# Editing a minibinder against YciE

A glutamate on a helix of YciE, a ferritin-like metal-binding protein from Ohtaekwangia, hydrogen-bonds directly to the backbone of a 63-residue minibinder. All structures and binding outcomes here are computed predictions, not laboratory measurements.

Target sequence: MKKSILTVQDVFTLLLQEMYFTEDRFRHELASYISQVTSVTLKEEMNRYAESTQYKLLKLERIFNYLFNESSSRKSEVIEKMIAETNTILQVADSGCMKDILMMGCIQNVNAYKTASYRTACLFSVVLELDTVGDLLQQILKWEKQAGDALALLASREFCRLTGEISKQEDNAWKID

Starting binder: MLIVRALKRQKGLTSSEKEAAFDILEAYFRSGGDDALLERSVDAEEFSPEVKRELKRRARAAA

Here is the predicted structure of the unmutated complex.
Amino acid sequence: MKKSILTVQDVFTLLLQEMYFTEDRFRHELASYISQVTSVTLKEEMNRYAESTQYKLLKLERIFNYLFNESSSRKSEVIEKMIAETNTILQVADSGCMKDILMMGCIQNVNAYKTASYRTACLFSVVLELDTVGDLLQQILKWEKQAGDALALLASREFCRLTGEISKQEDNAWKID
Amino acid sequence: MLIVRALKRQKGLTSSEKEAAFDILEAYFRSGGDDALLERSVDAEEFSPEVKRELKRRARAAA
């Protein structure tokens, strides 16, 4: 963006466009990520997260229909860099268990970014007195928070098991010589 | 995807029809692609036959 942001409405518009890009861009990567992880419970949660992106995109389309009569998208450098880092980490992971651990962290980071962005969008909707749009955004925020809680619970349950599997592989590699 | 925008551009939807389409699609996606739900929901609305067919086709392709 080369020119100054002039109004609160301009900031809100840019944020919504950025979130549309973010949802669409990340959902395209999720299928590849699901194929690279080994934990069944992680795959199941990632599939649920990917499915939720479809109705989040639909609700953003609905919001744009109220505001602009047409949807639009604006590139997020944040999500692009998160995806680039995720791809790099997956390429250097030595084992499926390591990929599982790293993927849990990466998805939680994306979820946190989206949650913060939707929370901010909700605040803009209140300031701009956009009640219908605000209600739609609160629904998306609720879904993203629920996904975050599910991911955190999954991570707390799987982390010790996966790190234990990595330690066994290291011990076996040393014994094999 | 931009299913309702595509229908709006090609077929011309009223505000009421757009709202119905958004409700139907959201319920379909949140159900994990329940095809019977999609069929019942679309057929219950007063869309033209062409809009009904196209909405079902685009919803299934996106799911």

Each trial edits the best design so far and is compared with it. Edited residues always belong to the binder.

## Glu26 to Tyr, Arg30 to Lys

On the binder's second helix, Glu26 forms a salt bridge with target Lys59, Arg30 rests against target Tyr55, and both touch target Trp143. Making these edits within the binding region is predicted to strongly disfavor binding. No reliable pose emerges. The lost negative charge may matter, but the edits are not separated here.

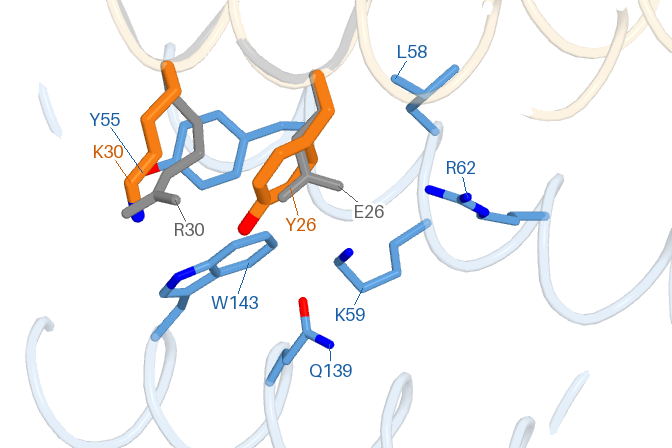
Glu26 to Tyr and Arg30 to Lys on the earlier pose near target Lys59 and Trp143, with old side chains gray, new ones orange and target residues blue. Each close-up shows one of several predicted models, with close polar atoms joined by dashes; some don't hold up in repeat predictions, and the text doesn't count them.

## Arg5 to Asp, Phe22 to Tyr

First-helix Arg5 hydrogen-bonds to target Glu61 and Ser71, while second-helix Phe22 lies against target Leu58, Glu61, Arg62 and Asn65. Swapping in Asp and Tyr should leave an about equally good binder. Tyr22 keeps these contacts except Asn65. Asp5 adds a hydrogen bond to target Ser71, perhaps offset by repulsion from Glu61.

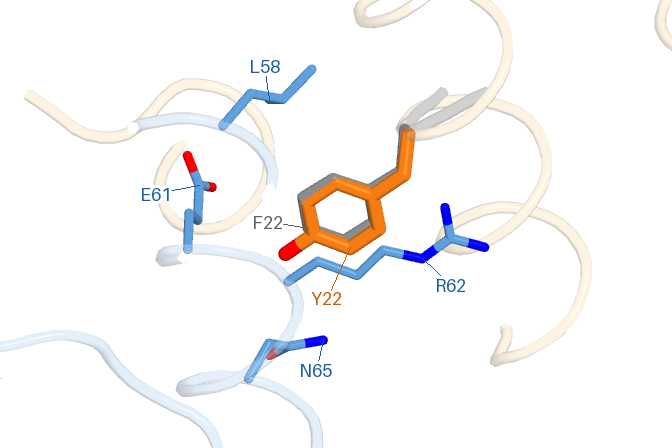
Phe22 to Tyr beside target Leu58, Glu61, Arg62 and Asn65.

## Lys18 to Tyr, Phe22 to Asn

Lys18, a helical turn from the well-packed Phe22, only grazes target Asn65 and Asn69. Changing them to Tyr and Asn respectively greatly weakens predicted binding. The binder's placement becomes uncertain, possibly because small, polar Asn cannot replace an aromatic ring.

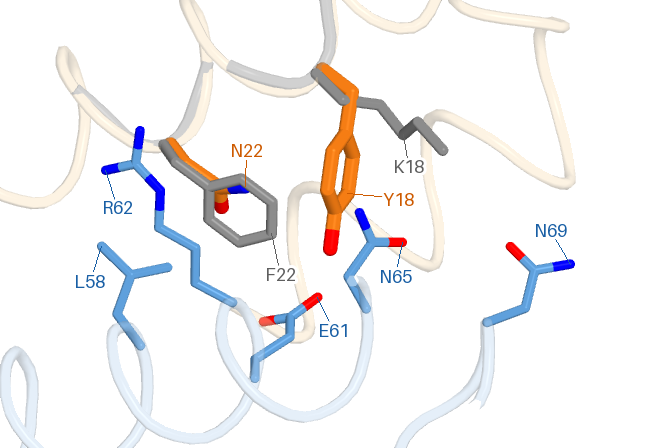
Lys18 to Tyr and Phe22 to Asn on the earlier pose near target Leu58 and Asn65.

## Arg9 to Lys

First-helix Arg9 has no lasting target contact. Lys is modeled in its place and appears to leave binding essentially unaffected. It keeps the charge and likewise finds no steady partner.

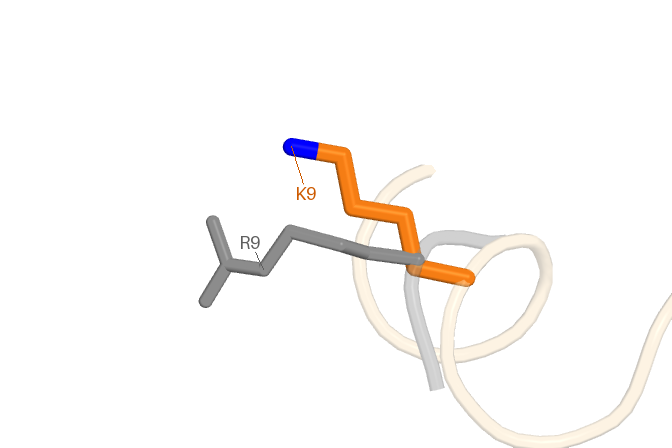
Arg9 to Lys, with no target residue close enough to draw.

## Glu26 to Asp, Arg30 to Gln

Glu26 and Arg30 together cover target Lys59, Tyr55 and Trp143. With Asp and Gln, the modeled association seems to deteriorate sharply. No dependable pose remains, and the shorter side chains may fail to reach their partners.

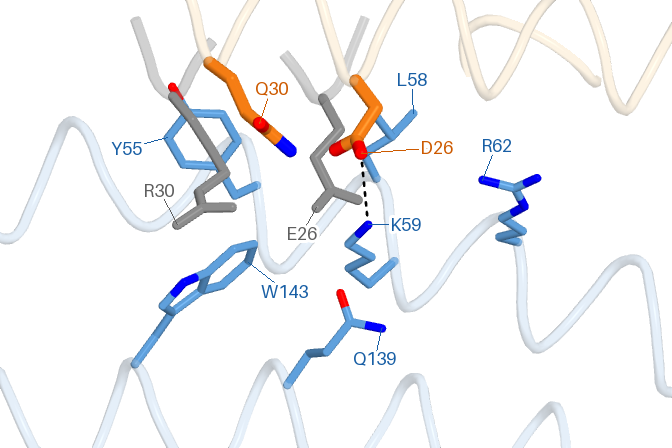
Glu26 to Asp and Arg30 to Gln near target Tyr55, Lys59 and Trp143.

## Leu2 to Tyr, Phe22 to Tyr

Leu2, in the opening loop, touches target Tyr20 and Glu61, and Phe22 covers the patch around target Leu58. The double Tyr mutant is expected to bind much as the best design so far does. Tyr2 adds target Ser71 and binder Arg5 meets target Glu70, while Tyr22 again loses target Asn65. Position 22 apparently tolerates another aromatic ring.

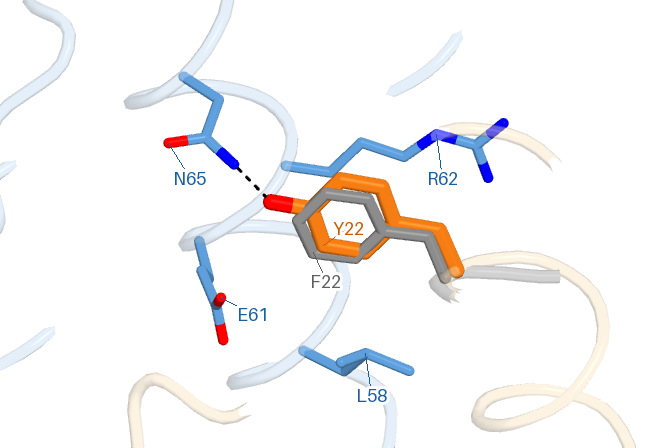
Phe22 to Tyr against target Leu58 and Arg62.

## Arg30 to Pro, Ala63 to Ser

Arg30 leans on target Tyr55 and Trp143, while terminal Ala63 brushes target Gln54. These edits are computed to strongly disfavor binding. The pose is unresolved. Proline is the likelier cause, since it disrupts helices and removes a long side chain.

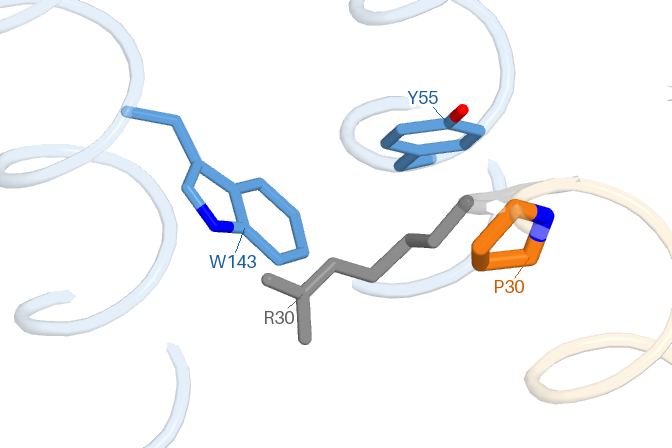
Arg30 to Pro near target Tyr55 and Trp143.

## Ala6 to Glu

First-helix Ala6 makes no stable target contact. Swapping in Glu should leave predicted affinity about equal. Glu6 also stays unengaged, and a new hydrogen bond from binder Lys18 to target Asn65 brings no evident benefit.

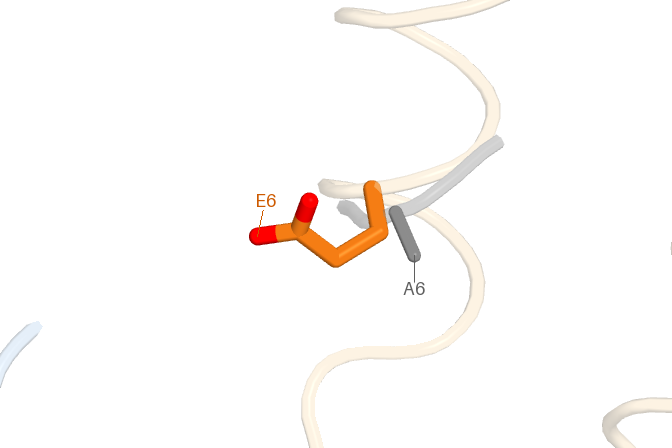
Ala6 to Glu, with no target residue in drawing range.

## Glu26 to Asp

Glu26, which pairs with target Lys59 and touches Trp143, now changes alone. Asp greatly weakens predicted binding. No trustworthy pose survives although the charge is unchanged, suggesting that Glu's extra reach or greater helix propensity matters.

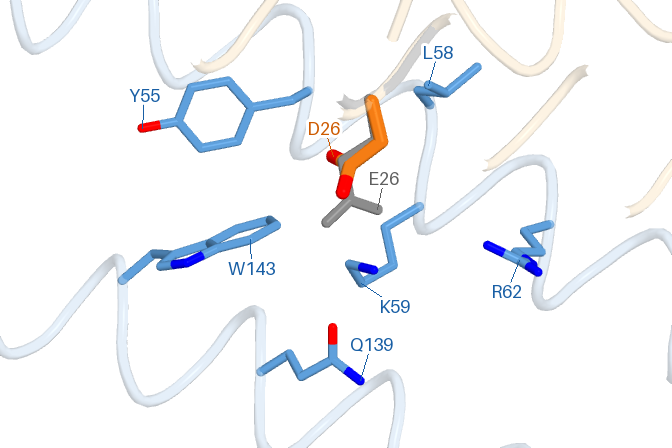
Glu26 to Asp on the earlier pose near target Lys59 and Trp143.

## Arg5 to Ser

Arg5 hydrogen-bonds through its backbone to target Glu61, and also to the backbone of target Ser71. Ser is modeled here and appears to enhance binding. It keeps the backbone bond to Glu61 and adds one from its hydroxyl, plausibly securing the start of the helix. Binder Lys8 also gains a hydrogen bond to target Asn65. Ser5 is the first edit carried forward.

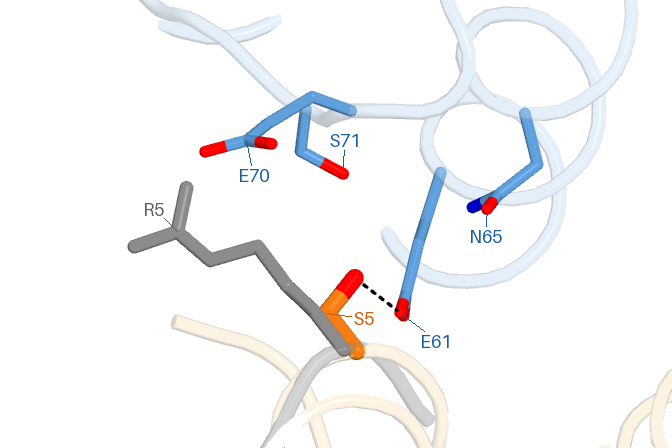
Arg5 to Ser beside target Glu61 and Ser71.

## Ile3 to Leu, Ser5 to Arg

First-helix Ile3 skims target Glu61, to which Ser5 hydrogen-bonds. With Leu and Arg, the predicted association seems to deteriorate. Leu3 gains a backbone bond to Glu61, and Arg5 a salt bridge to target Glu70. These apparently fail to repay the loss of the serine's hydroxyl bond and of binder Lys8's bonds to target Asn65 and Asn69.

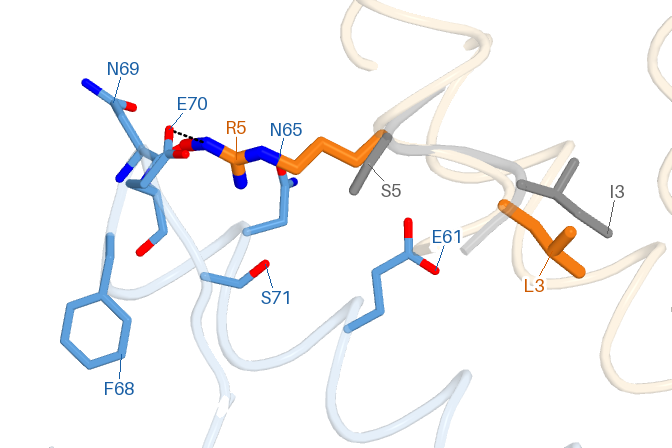
Ile3 to Leu and Ser5 to Arg near target Glu61 and Glu70.

## Asp23 to Glu

Second-helix Asp23 forms a salt bridge with target Arg62. The Glu mutant is expected to bind less avidly than the best design so far. The bridge persists, so the contacts do not explain the decline.

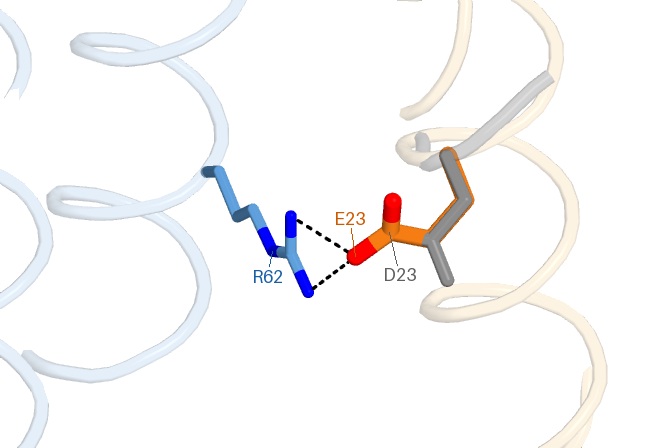
Asp23 to Glu beside target Arg62.

## Leu2 to Phe, Lys18 to Val

Leu2 sits against target Tyr20 and Glu61, while Lys18 grazes target Asn65 and Asn69. Together these edits are predicted to favor binding. Phe2 additionally reaches target Phe64, Ser71 and Ser72, Val18 stays peripheral, and binder Lys8 loses its bond to the backbone of target Asn69. Broader packing by the ring is plausible as the reason, though neither edit is tested alone. Both are carried forward.

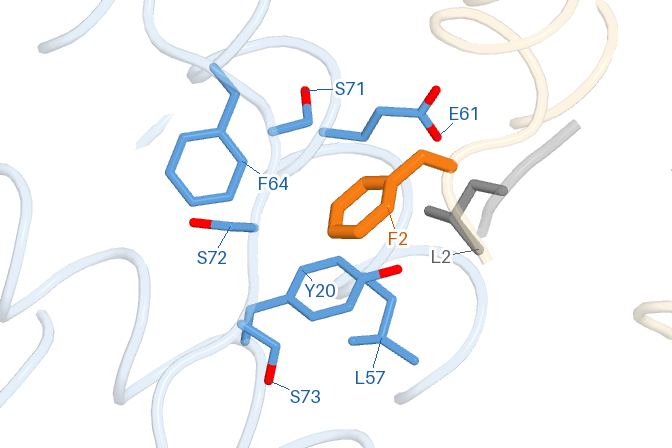
Leu2 to Phe among target Tyr20, Glu61 and Phe64.

## Glu46 to Asp

Loop residue Glu46 has no persistent target partner. Swapping in Asp should leave an about equally good binder in the prediction. Asp46 has no partner either, and new contacts from binder Met1 to target Gln54 and Leu58 seem inconsequential.

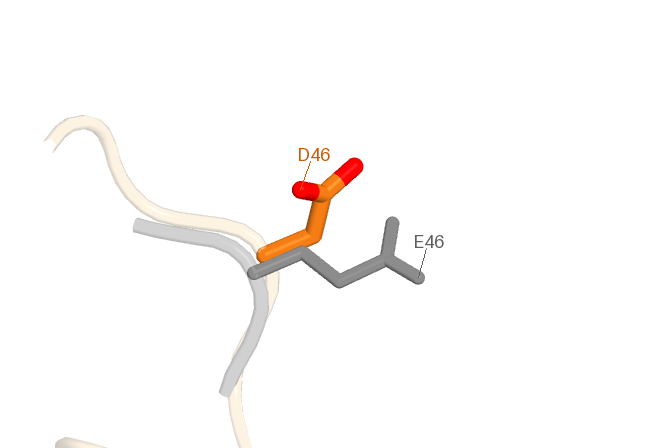
Glu46 to Asp, with no target residue near enough to show.

## Lys8 to Ala, Phe22 to Arg

First-helix Lys8 hydrogen-bonds to target Asn65, and Phe22 nestles against target Leu58, Glu61, Arg62 and Asn65. The edits severely weaken computed binding. The binder finds no convincing placement. Ala cannot make Lys8's bond, and Arg22 would put positive charge beside target Arg62, so either could contribute.

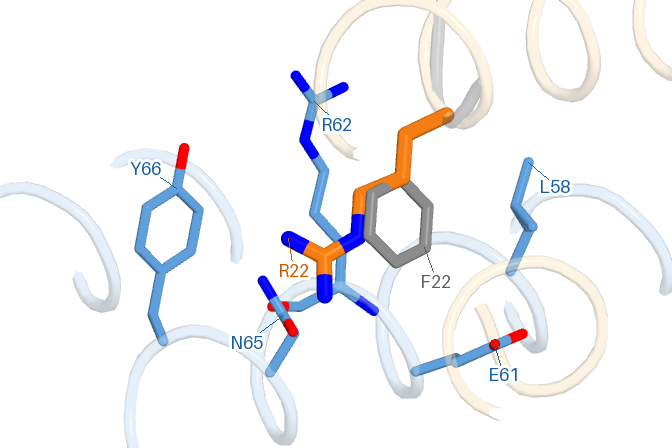
Phe22 to Arg on the earlier pose near target Leu58 and Arg62.

## Val4 to Tyr, Glu19 to Met

First-helix Val4 bonds through its backbone to target Glu61. Second-helix Glu19 pairs with target Arg62 and hydrogen-bonds to Tyr66. Tyr and Met are modeled here and appear to impair binding greatly. Without a reliable pose, crowding by Tyr4 and the lost charge at 19 both remain possible causes.

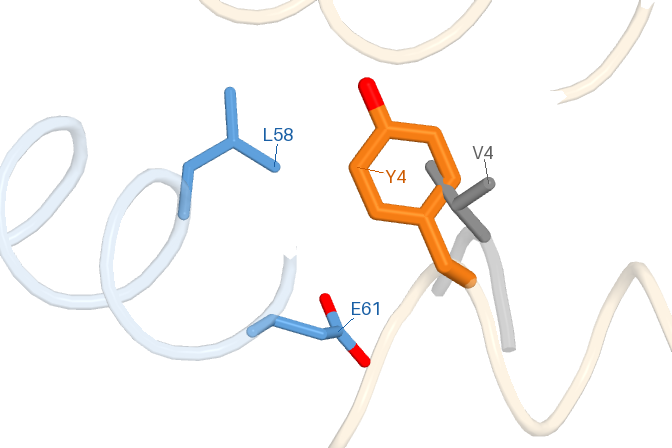
Val4 to Tyr near target Leu58 and Glu61.

## Ser5 to Met, Ser16 to Arg

Ser5 now hydrogen-bonds to target Glu61 and Ser71, while second-helix Ser16 has no regular contact. With Met and Arg, the modeled association seems to improve. Met5 keeps the backbone bond and lies across target Glu61, Phe64, Asn65 and the loop from Asn69 to Ser71. Binder Glu19 also settles against target Tyr66. Packing may outweigh the lost hydroxyl bonds, although Arg16, still without steady contact, could contribute. Both edits are carried forward.

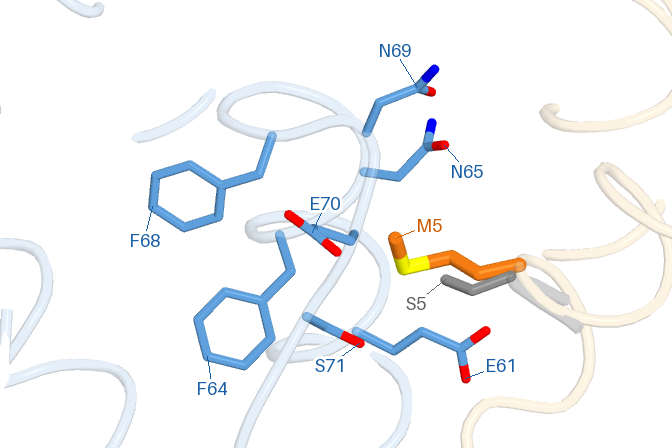
Ser5 to Met beside target Glu61, Phe64 and Ser71.

## Glu19 to Asp, Ala21 to Met

Glu19 engages target Arg62 and Tyr66, while nearby Ala21 has no consistent contact. This mutant is expected to bind less avidly than the best design so far. Met21 stays unengaged. Asp19 keeps the salt bridge but loses Tyr66, probably because it is too short to serve both partners.

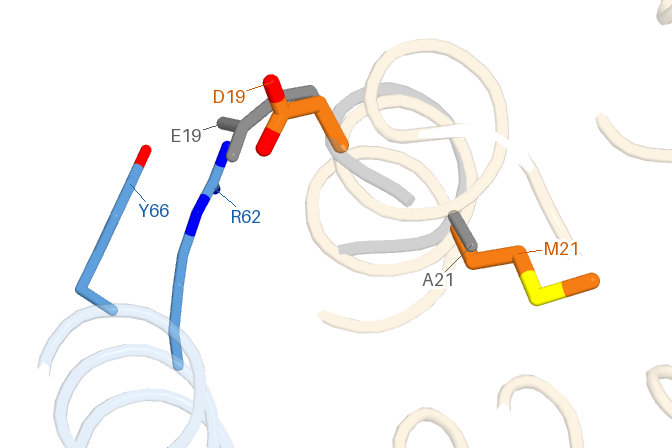
Glu19 to Asp and Ala21 to Met near target Arg62 and Tyr66.

## What this target wants

The best design overall carries Leu2 to Phe, Arg5 to Met, Ser16 to Arg and Lys18 to Val. It has a confidently modeled interface and is predicted to bind far better than the start.

Final binder: MFIVMALKRQKGLTSREVEAAFDILEAYFRSGGDDALLERSVDAEEFSPEVKRELKRRARAAA

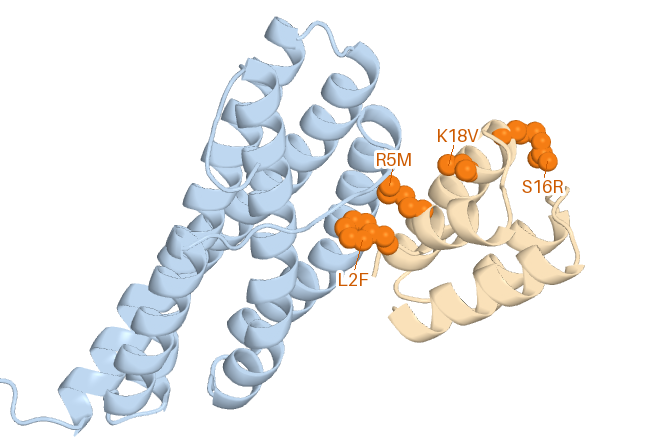
The final complex, with the target pale blue, the binder pale orange and side chains that differ from the start as orange spheres.

The predictions favor a binder whose backbone at positions 3 to 5 hydrogen-bonds to target Glu61, with Phe2 and Met5 packed around target Phe64 and Lys8 reaching target Asn65 and Asn69. Ser also outperforms Arg at position 5, so either hydrogen bonding or broad packing seems useful there.

Along the second helix, they favor an aromatic residue at 22, joining binder Leu25 and Phe29 over target Leu58, and the retention of Arg30 against target Tyr55 and Trp143. Facing target Arg62 and Lys59, they prefer acids of particular lengths: Glu19, Asp23 and Glu26.

They argue against exchanging Asp and Glu at those positions, most clearly at 26. On the weaker evidence of paired edits, they also discourage Asn or Arg at 22, Pro at 30, Tyr at 4 and Met at 19.